# Substitutions in a minibinder against a cadherin domain-containing protein

The binder covers a surface of this cadherin domain-containing protein that runs from a hydrophobic, largely helical stretch near the N-terminus across to strands bearing aromatic side chains, with charged residues alongside.

Target sequence: MKLNDFLKTELLGNKFLAVKGYSEVLDRETQKLSAYRLNVSIQDESSDFFMEMIQVKVNNVAPSLSVQDLKNNKTTPVLLQDLNVGQFNGNLWFSCADVLPANK

Starting binder, 79 residues: QSPEIRALIRIIEDLERRRAAGEPAEVGDEPEDVAPEDNAINAALSPEERRARMFRNYRKLLKILREILKRLLAEEAAQ

Here is the predicted structure of the unmutated complex.
């Protein structure tokens, strides 16, 4: 088994807060929008990572929770659809397919 | 011990050795679009800053892997 085979997102729990709005990710060659990036605080108290921040690449140019819905000066509960984790050269990476509003 | 637990222990030990030696971790394959951004960040850093970033990244990675090992050991003990 390789290192990435052991990394599991369930260790983060299922409660997340978006801390700021989206950052744009541009395709390096075309300079067109290819994804967003979002800072997310882990809010599941049962997780060893409670209150830690992660940066999630959102592979969706039109996420369900819109750019206007996420304001830089507030936190917003979110669901991260198809959240994935891995590592590259010792650096953890996170990605998801969509960002949706969370209950409460 | 299961082969899965043995493999994870070896991975943790190797990462601890690499961290102590100041060596990079094993290269991951996915997603490929992470590598260009990570390379740009490192290129903007001094050697001392790169080393500090590497230690922080190892700490986070080892924390996840140790928690997984703890859970696997507990599951094996319950069987």
């Amino acid at each position: 088994m390789k290192l990435n085979d052991f990394l599991k997102t369930e260790l983060l729990g299922n409660k997340f807060l978006a801390v700021k709005g989206y950052s744009e990710v541009l395709d390096r060659e075309t300079q067109k929008l290819s994804a967003y990036r979002l800072n997310v605080s882990i809010q599941d108290e049962s997780s060893d990572f409670f209150m830690e921040m992660i940066q999630v690449k959102v592979n969706n140019v039109a996420p369900s929770l819109s750019v206007q819905d996420l304001k830089n000066n507030k936190t917003t509960p979110v669901l991260l659809q198809d959240l994935n984790v891995g590592q590259f050269n010792g650096n953890l990476w996170f990605s998801c397919a969509d960002v949706l509003p969370a209950n409460k | 011990q299961s082969p899965e637990i043995r493999a994870l222990i070896r991975i943790i030990e190797d990462l601890e050795r690499r961290r102590a030696a100041g060596e990079p971790a094993e290269v991951g394959d996915e997603p490929e679009d992470v590598a260009p951004e990570d390379n740009a960040i490192n290129a903007a850093l001094s050697p001392e800053e790169r080393r500090a970033r590497m230690f922080r990244n190892y700490r986070k990675l080892l924390k996840i892997l140790r928690e997984i090992l703890k859970r696997l050991l507990a599951e094996e003990a319950a069987q």

Binder helix 1 lies against target L3 and F6, while helix 3 covers target L7, L11, F49 and L92. Between them in sequence, a loop and helix 2 meet target Q87, F88 and W93. All structures and outcomes here come from computational predictions assessed at the interface, and none is measured.

Each variant is compared with the working design, meaning the best so far, initially the starting binder. Substitutions always refer to the binder.

## D33Y

Putting tyrosine at position 33 in helix 2 weakens predicted binding. Aspartate forms a salt bridge with target K57, and tyrosine keeps the contact without the charge. Binder P31, V34 and A35 also lose contacts with the target's F88/W93 patch, which a new hydrogen bond from binder K60 to the backbone of target M53 apparently cannot offset. D33 stays.

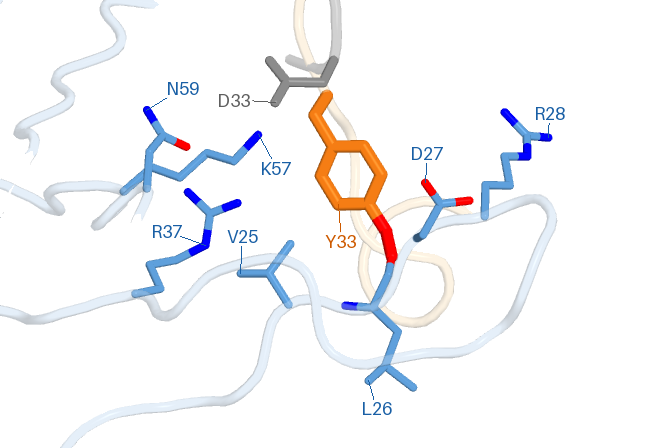
D33Y near target R28, R37 and K57, with the old side chain gray, the new one orange and target residues blue. Each close-up shows one of several predicted models, with close polar atoms joined by dashes; only those that persist from model to model count as bonds in the text.

## E26P and I64F

E26P in the loop and I64F in helix 3 together give a predicted gain, and both are kept. Proline preserves the backbone hydrogen bond to target Q87. Phenylalanine retains isoleucine's contacts with target L7, F49 and L92 and extends to K8 and L11. Better filling of this hydrophobic site is a plausible cause, though the substitutions are not separated.

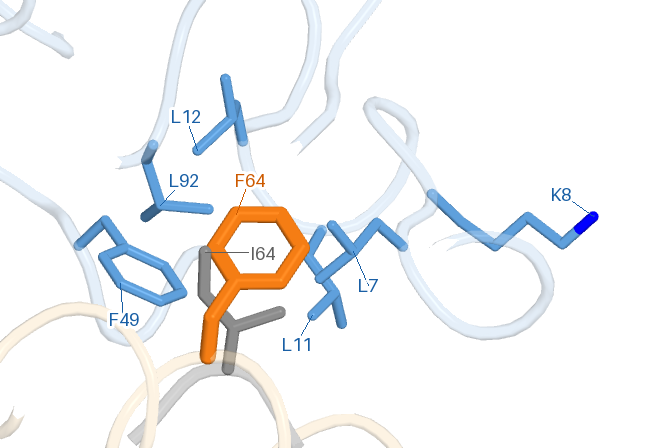
I64F among target L7, K8, L11, L12, F49 and L92.

## E30A

Predicted affinity is higher with the loop substitution E30A, which joins the working design. Both glutamate and alanine rest against target F88 and W93, so the contacts alone do not explain it. A small nonpolar group may suit these rings better than a carboxylate that prefers water.

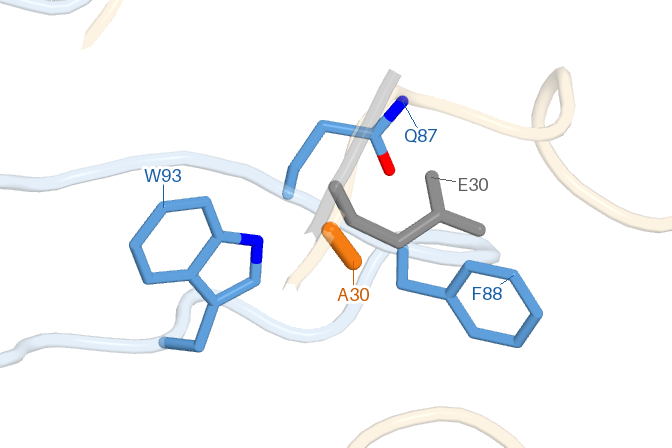
E30A beside target Q87, F88 and W93.

## D33M and F64I

Combining D33M with the reversal F64I brings a large predicted loss, and neither is kept. Methionine only grazes target K57, with no salt bridge. Isoleucine reaches target L92 but gives up K8, L11 and L12. Lost charge pairing and a less completely filled hydrophobic site could both contribute.

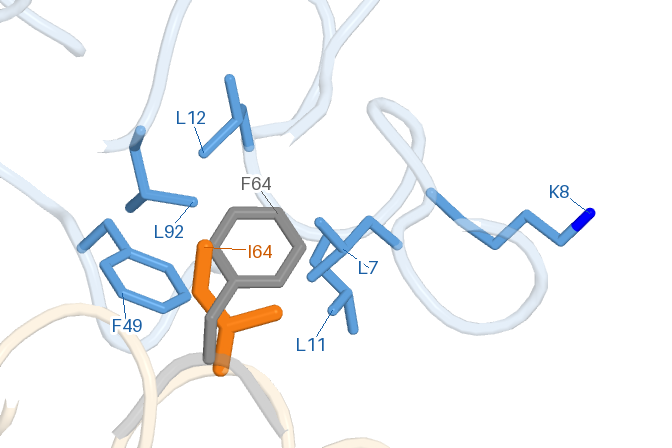
F64I with target L7, K8, L11, L12, F49 and L92.

## E67V

In helix 3, E67V strengthens predicted binding and is carried forward. Glutamate places a negative charge close to target D48. Valine still touches target L11 and D48 and adds F49, so it probably relieves repulsion while suiting the nonpolar neighbors. Binder I68 also trades contact with target K8 for F6.

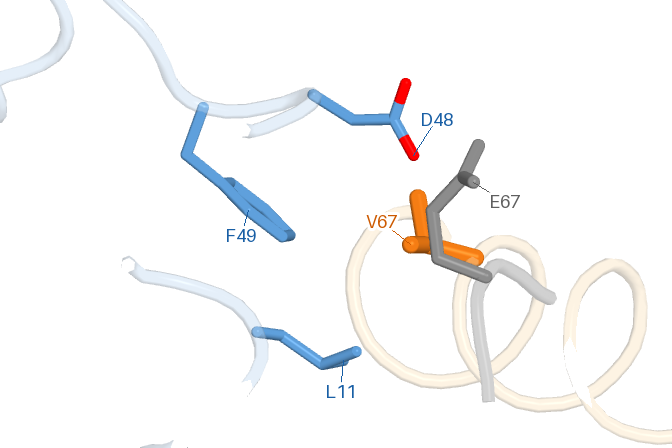
E67V next to target L11, D48 and F49.

## P31I

The loop substitution P31I lowers predicted affinity, so proline stays. Proline sits against target W93, whereas isoleucine finds no lasting contact. Binder A25 also loses target N89, binder A30 loses target W93, and binder D33 loses its salt bridge. Proline's rigid ring may be holding this whole segment in shape.

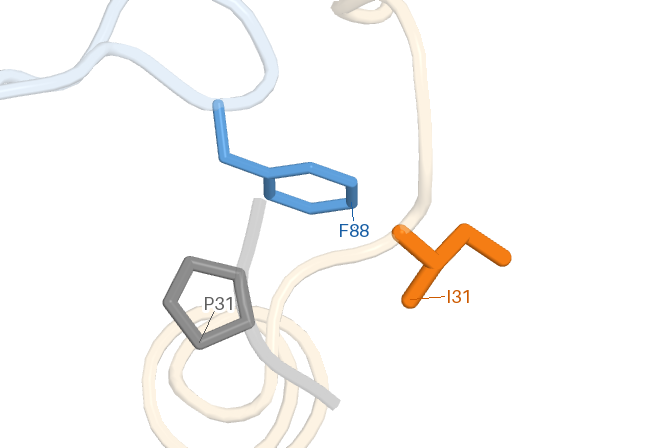
P31I near target F88, with the old binder overlaid on the new pose.

## I11D

Predicted binding is weaker with I11D in helix 1, and the variant is set aside. Isoleucine spans target L3 and F6, but aspartate reaches only L3. Binder L61 and L65 also lose contact with target L3 and L7, respectively. A short, charged side chain is probably costly to bury here.

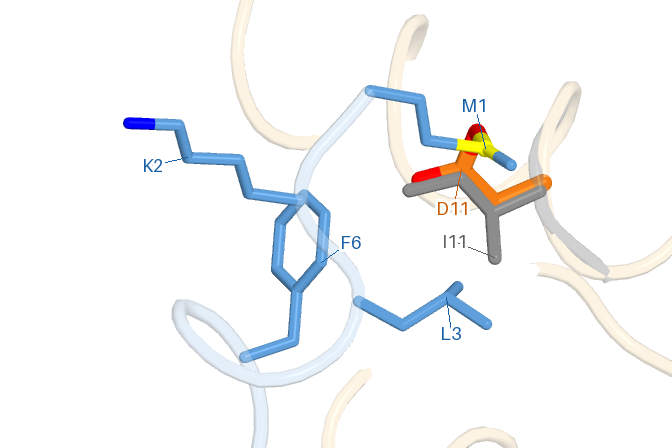
I11D alongside target M1, K2, L3 and F6.

## K60V

K60V, in helix 3, gives a predicted loss and is dropped. Valine makes fuller contact with target L92 than lysine does, so local packing does not explain the result. The salt bridge between binder K70 and target D48 disappears, which may point to an indirect cost along the helix.

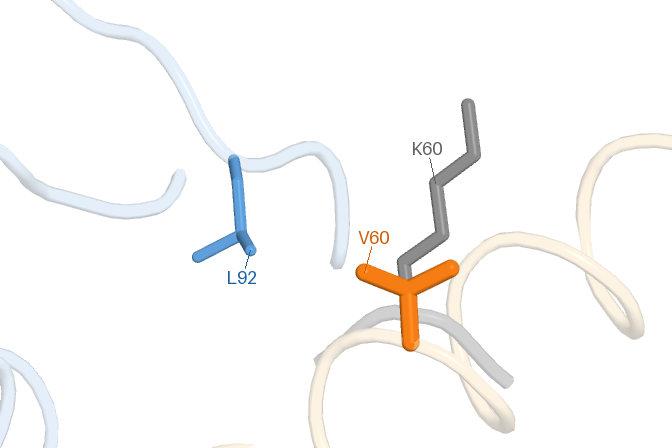
K60V beside target L92.

## K63F

With K63F in helix 3, predicted affinity falls. Lysine touches target F49, donates a hydrogen bond to the backbone of target D48 and forms a salt bridge with target E52. Phenylalanine keeps only the F49 contact. The site seems to use both lysine's hydrocarbon stem and its charged tip, and K63 is retained.

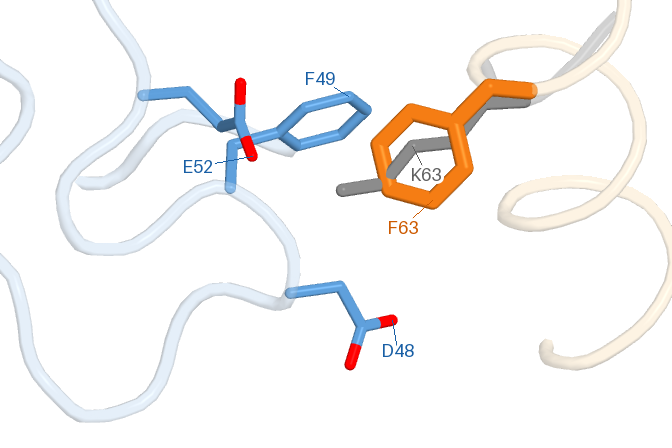
K63F with target D48, F49 and E52.

## D33W and K60W

The pair D33W and K60W makes predicted binding much weaker and is discarded. Binder W60 spreads across target F49, E52, I54, L92 and F94, while binder W33 merely skims target K57 and N59. The salt bridges from binder D33 to target K57 and binder E37 to target R37 both vanish. The added bulk may unseat helix 2, although neither tryptophan can be blamed alone.

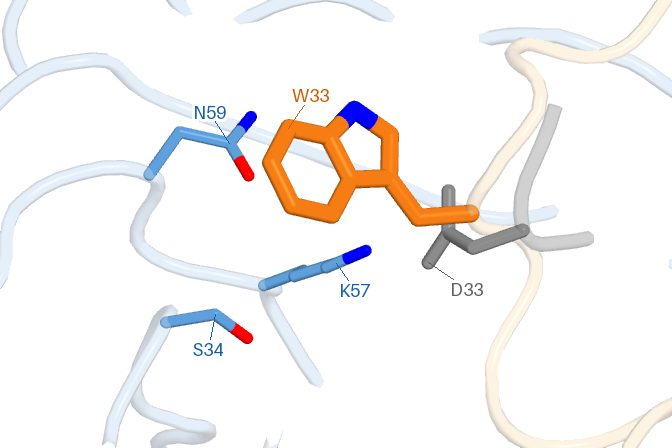
D33W near target S34, K57 and N59.

## E4F and L8I

Changing helix 1 with E4F and L8I produces a predicted loss, leaving the working design as it is. Position 4 keeps target M1 but loses F6, while position 8 touches target F6 with either side chain. Binder L61 also loses target G90. The helices may sit less snugly, but the responsible substitution is unclear.

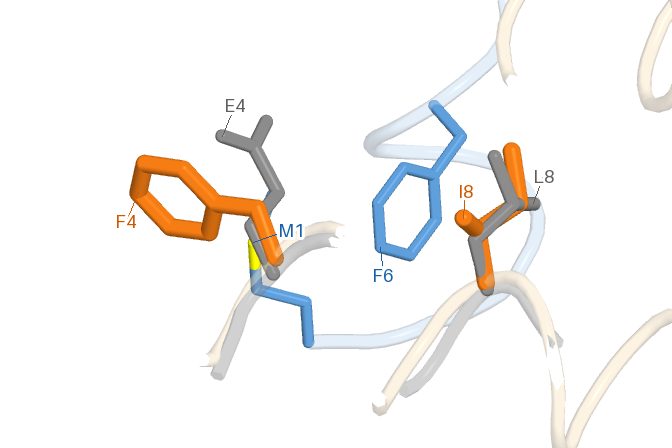
E4F and L8I beside target M1 and F6.

## P31K

P31K weakens predicted binding and is not kept. Lysine makes only a glancing contact with target W93, where proline rests steadily, and binder A30 loses that ring too. Since both a hydrophobic and a charged replacement fare worse, proline's shape and backbone constraint are likely what matter.

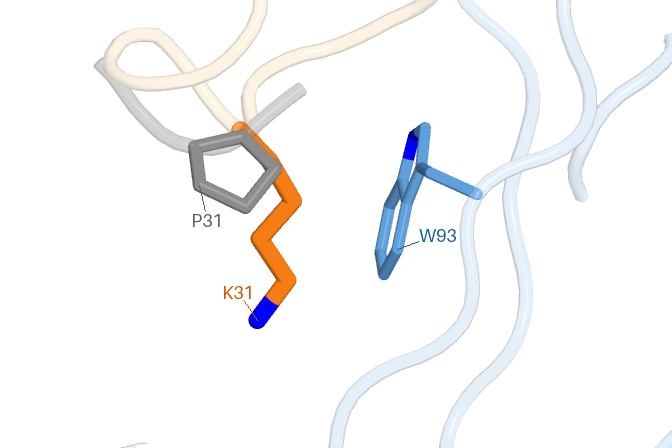
P31K next to target W93.

## I68M

A predicted gain follows from I68M in helix 3, and it enters the working design. Methionine keeps isoleucine's contacts with target F6 and L11 and adds K8, while binder A7 and L72 come into contact with target F6. The longer, unbranched side chain may let helices 1 and 3 settle around that ring.

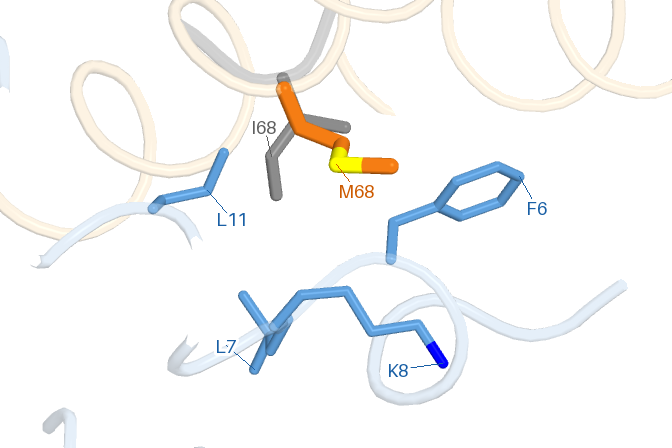
I68M among target F6, L7, K8 and L11.

## V67A

V67A leaves predicted affinity about the same, so valine stays. Alanine still meets target L11 and F49 but no longer touches D48. This tolerance suggests that the earlier predicted gain at position 67 owes more to removing glutamate than to valine's particular shape.

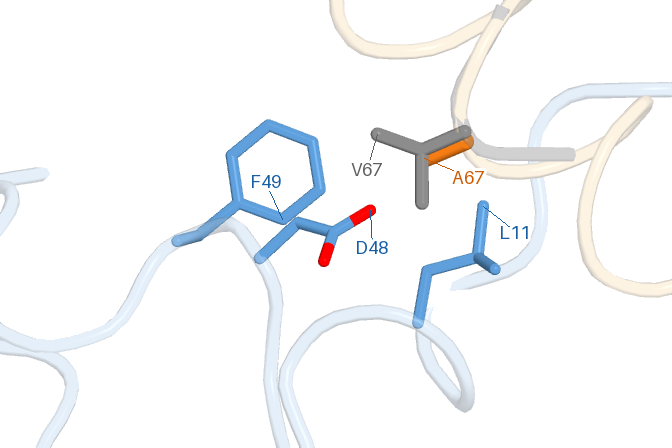
V67A with target L11, D48 and F49.

## R71M

Predicted binding is essentially unchanged by R71M in helix 3, which is not adopted. Arginine and methionine both lean on target L11. The contact probably uses the nonpolar part of either side chain, with little help from arginine's charge.

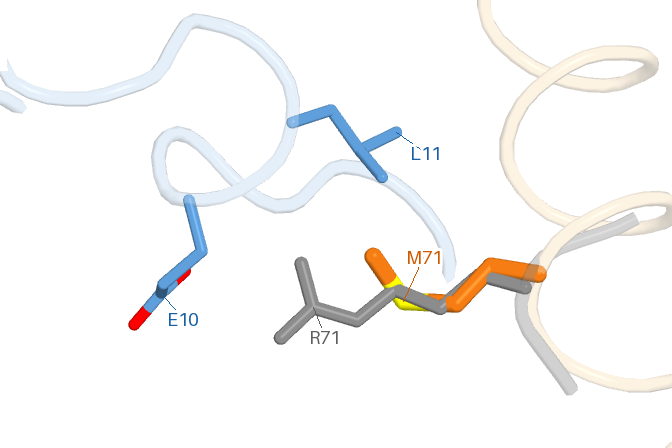
R71M near target E10 and L11.

## P36W and R71K

Together, P36W in helix 2 and R71K in helix 3 raise predicted affinity, and both are carried forward. Tryptophan, like proline, contacts target R28, and its broad ring could offer a cation–π interaction. Lysine only brushes target E10 and L11, loosening the L11 contact that arginine makes.

Elsewhere, binder D29 exchanges a backbone hydrogen bond to target N4 for one with target Q87, binder D38 regains its hydrogen bond to target N91, and binder L61 reaches target L92. Binder V34 loses target F88. The benefit could come from either substitution or from this wider adjustment.

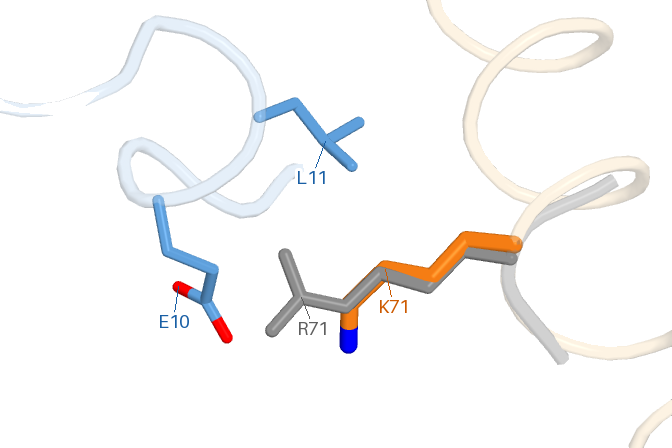
R71K beside target E10 and L11.

## N57F

N57F in helix 3 results in a predicted loss, so asparagine remains. Phenylalanine keeps the contacts with target G90 and N91 and adds Q87. However, binder D38 loses its hydrogen bond to target N91, and binder V27 loses target F88. The ring may crowd this polar turn of the target.

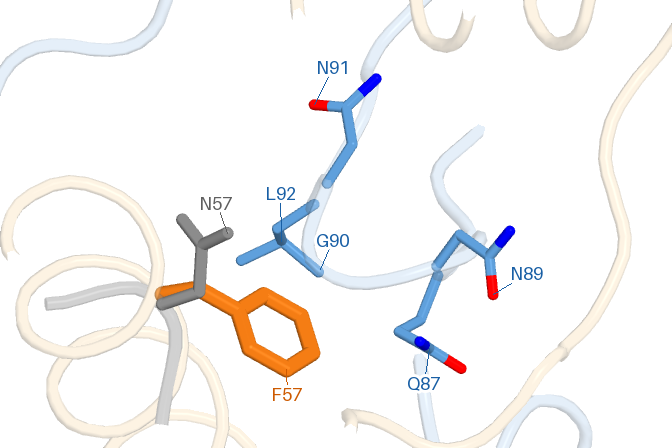
N57F with target Q87, N89, G90, N91 and L92.

## I11V and N57R

Predicted affinity is lower when I11V accompanies N57R, and neither is retained. Valine preserves the contacts with target L3 and F6. Arginine stays against target G90 and N91 and adds a hydrogen bond to the backbone of target N89. Yet the bond from binder D38 to target N91 breaks again, and binder E4 and F64 lose target F6 and L12, respectively. This fits a size limit at position 57, though I11V may contribute.

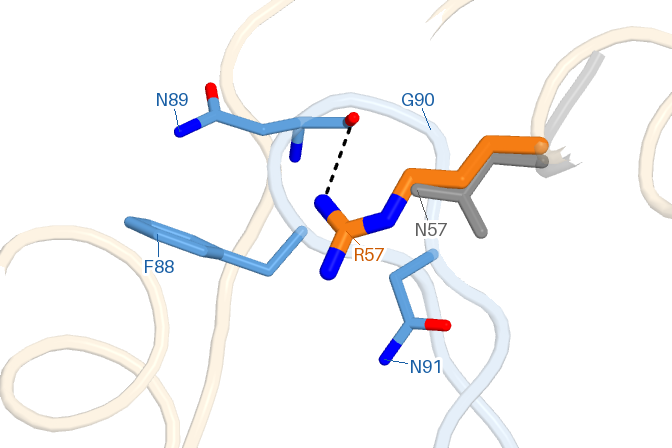
N57R near target F88, N89, G90 and N91.

## D29M

The loop substitution D29M makes no appreciable difference to predicted binding, and aspartate stays. Both residues form hydrogen bonds to target Q87 and W93 through their own backbone, which probably explains why such different side chains serve equally well.

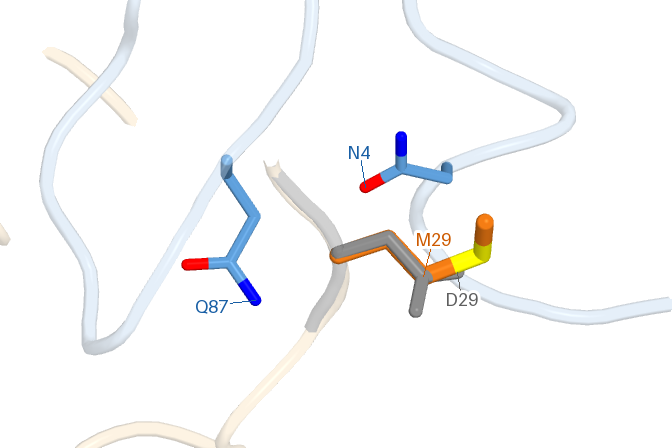
D29M alongside target N4 and Q87.

## The final design

The best design overall carries E26P, E30A, P36W, I64F, E67V, I68M and R71K. Its predicted binding is much stronger than that of the starting binder, and its interface is modelled with confidence.

Final sequence: QSPEIRALIRIIEDLERRRAAGEPAPVGDAPEDVAWEDNAINAALSPEERRARMFRNYRKLLKFLRVMLKKLLAEEAAQ

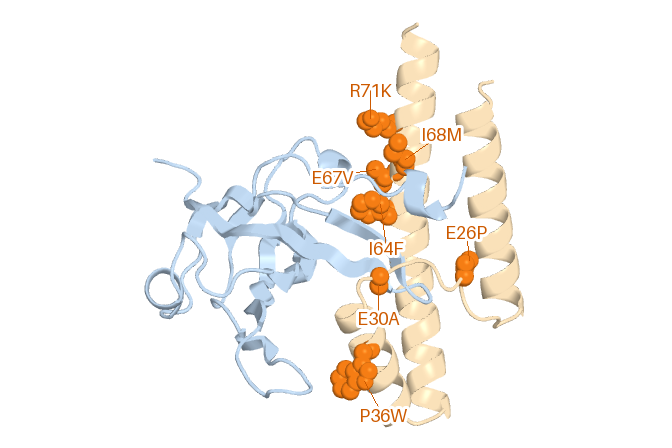
The whole final complex, with the target pale blue, the binder pale orange and side chains that differ from the start as orange spheres.

## What this target wants from a binder

The predictions favor hydrophobic coverage of target L3, F6, L7, L11 and F49. Binder I11, L61, F64, L65 and M68 supply much of it, with flexible methionine preferred to isoleucine at 68. An aromatic ring at 64 looks favorable, though that evidence comes only from paired substitutions. Position 67, beside target D48, does well with a small nonpolar residue.

Over target F88 and W93, the predictions favor alanine at binder position 30 and proline at 31, next to a stretch of loop that binds through its backbone. They also favor keeping the polar partnerships: binder D33 with target K57, binder K63 with target E52, and probably binder D38 with target N91. Binder W36 and K71 are supported only as a pair, and positions 29 and 71 each tolerate methionine.

The choices to avoid, by these predictions, are acidic residues at binder positions 11, 30 and 67, bulky replacements at 33 and 57, and hydrophobic replacements for the lysines at 60 and 63. Extra contact at one position is a poor guide when it comes with the loss of a salt bridge or hydrogen bond elsewhere.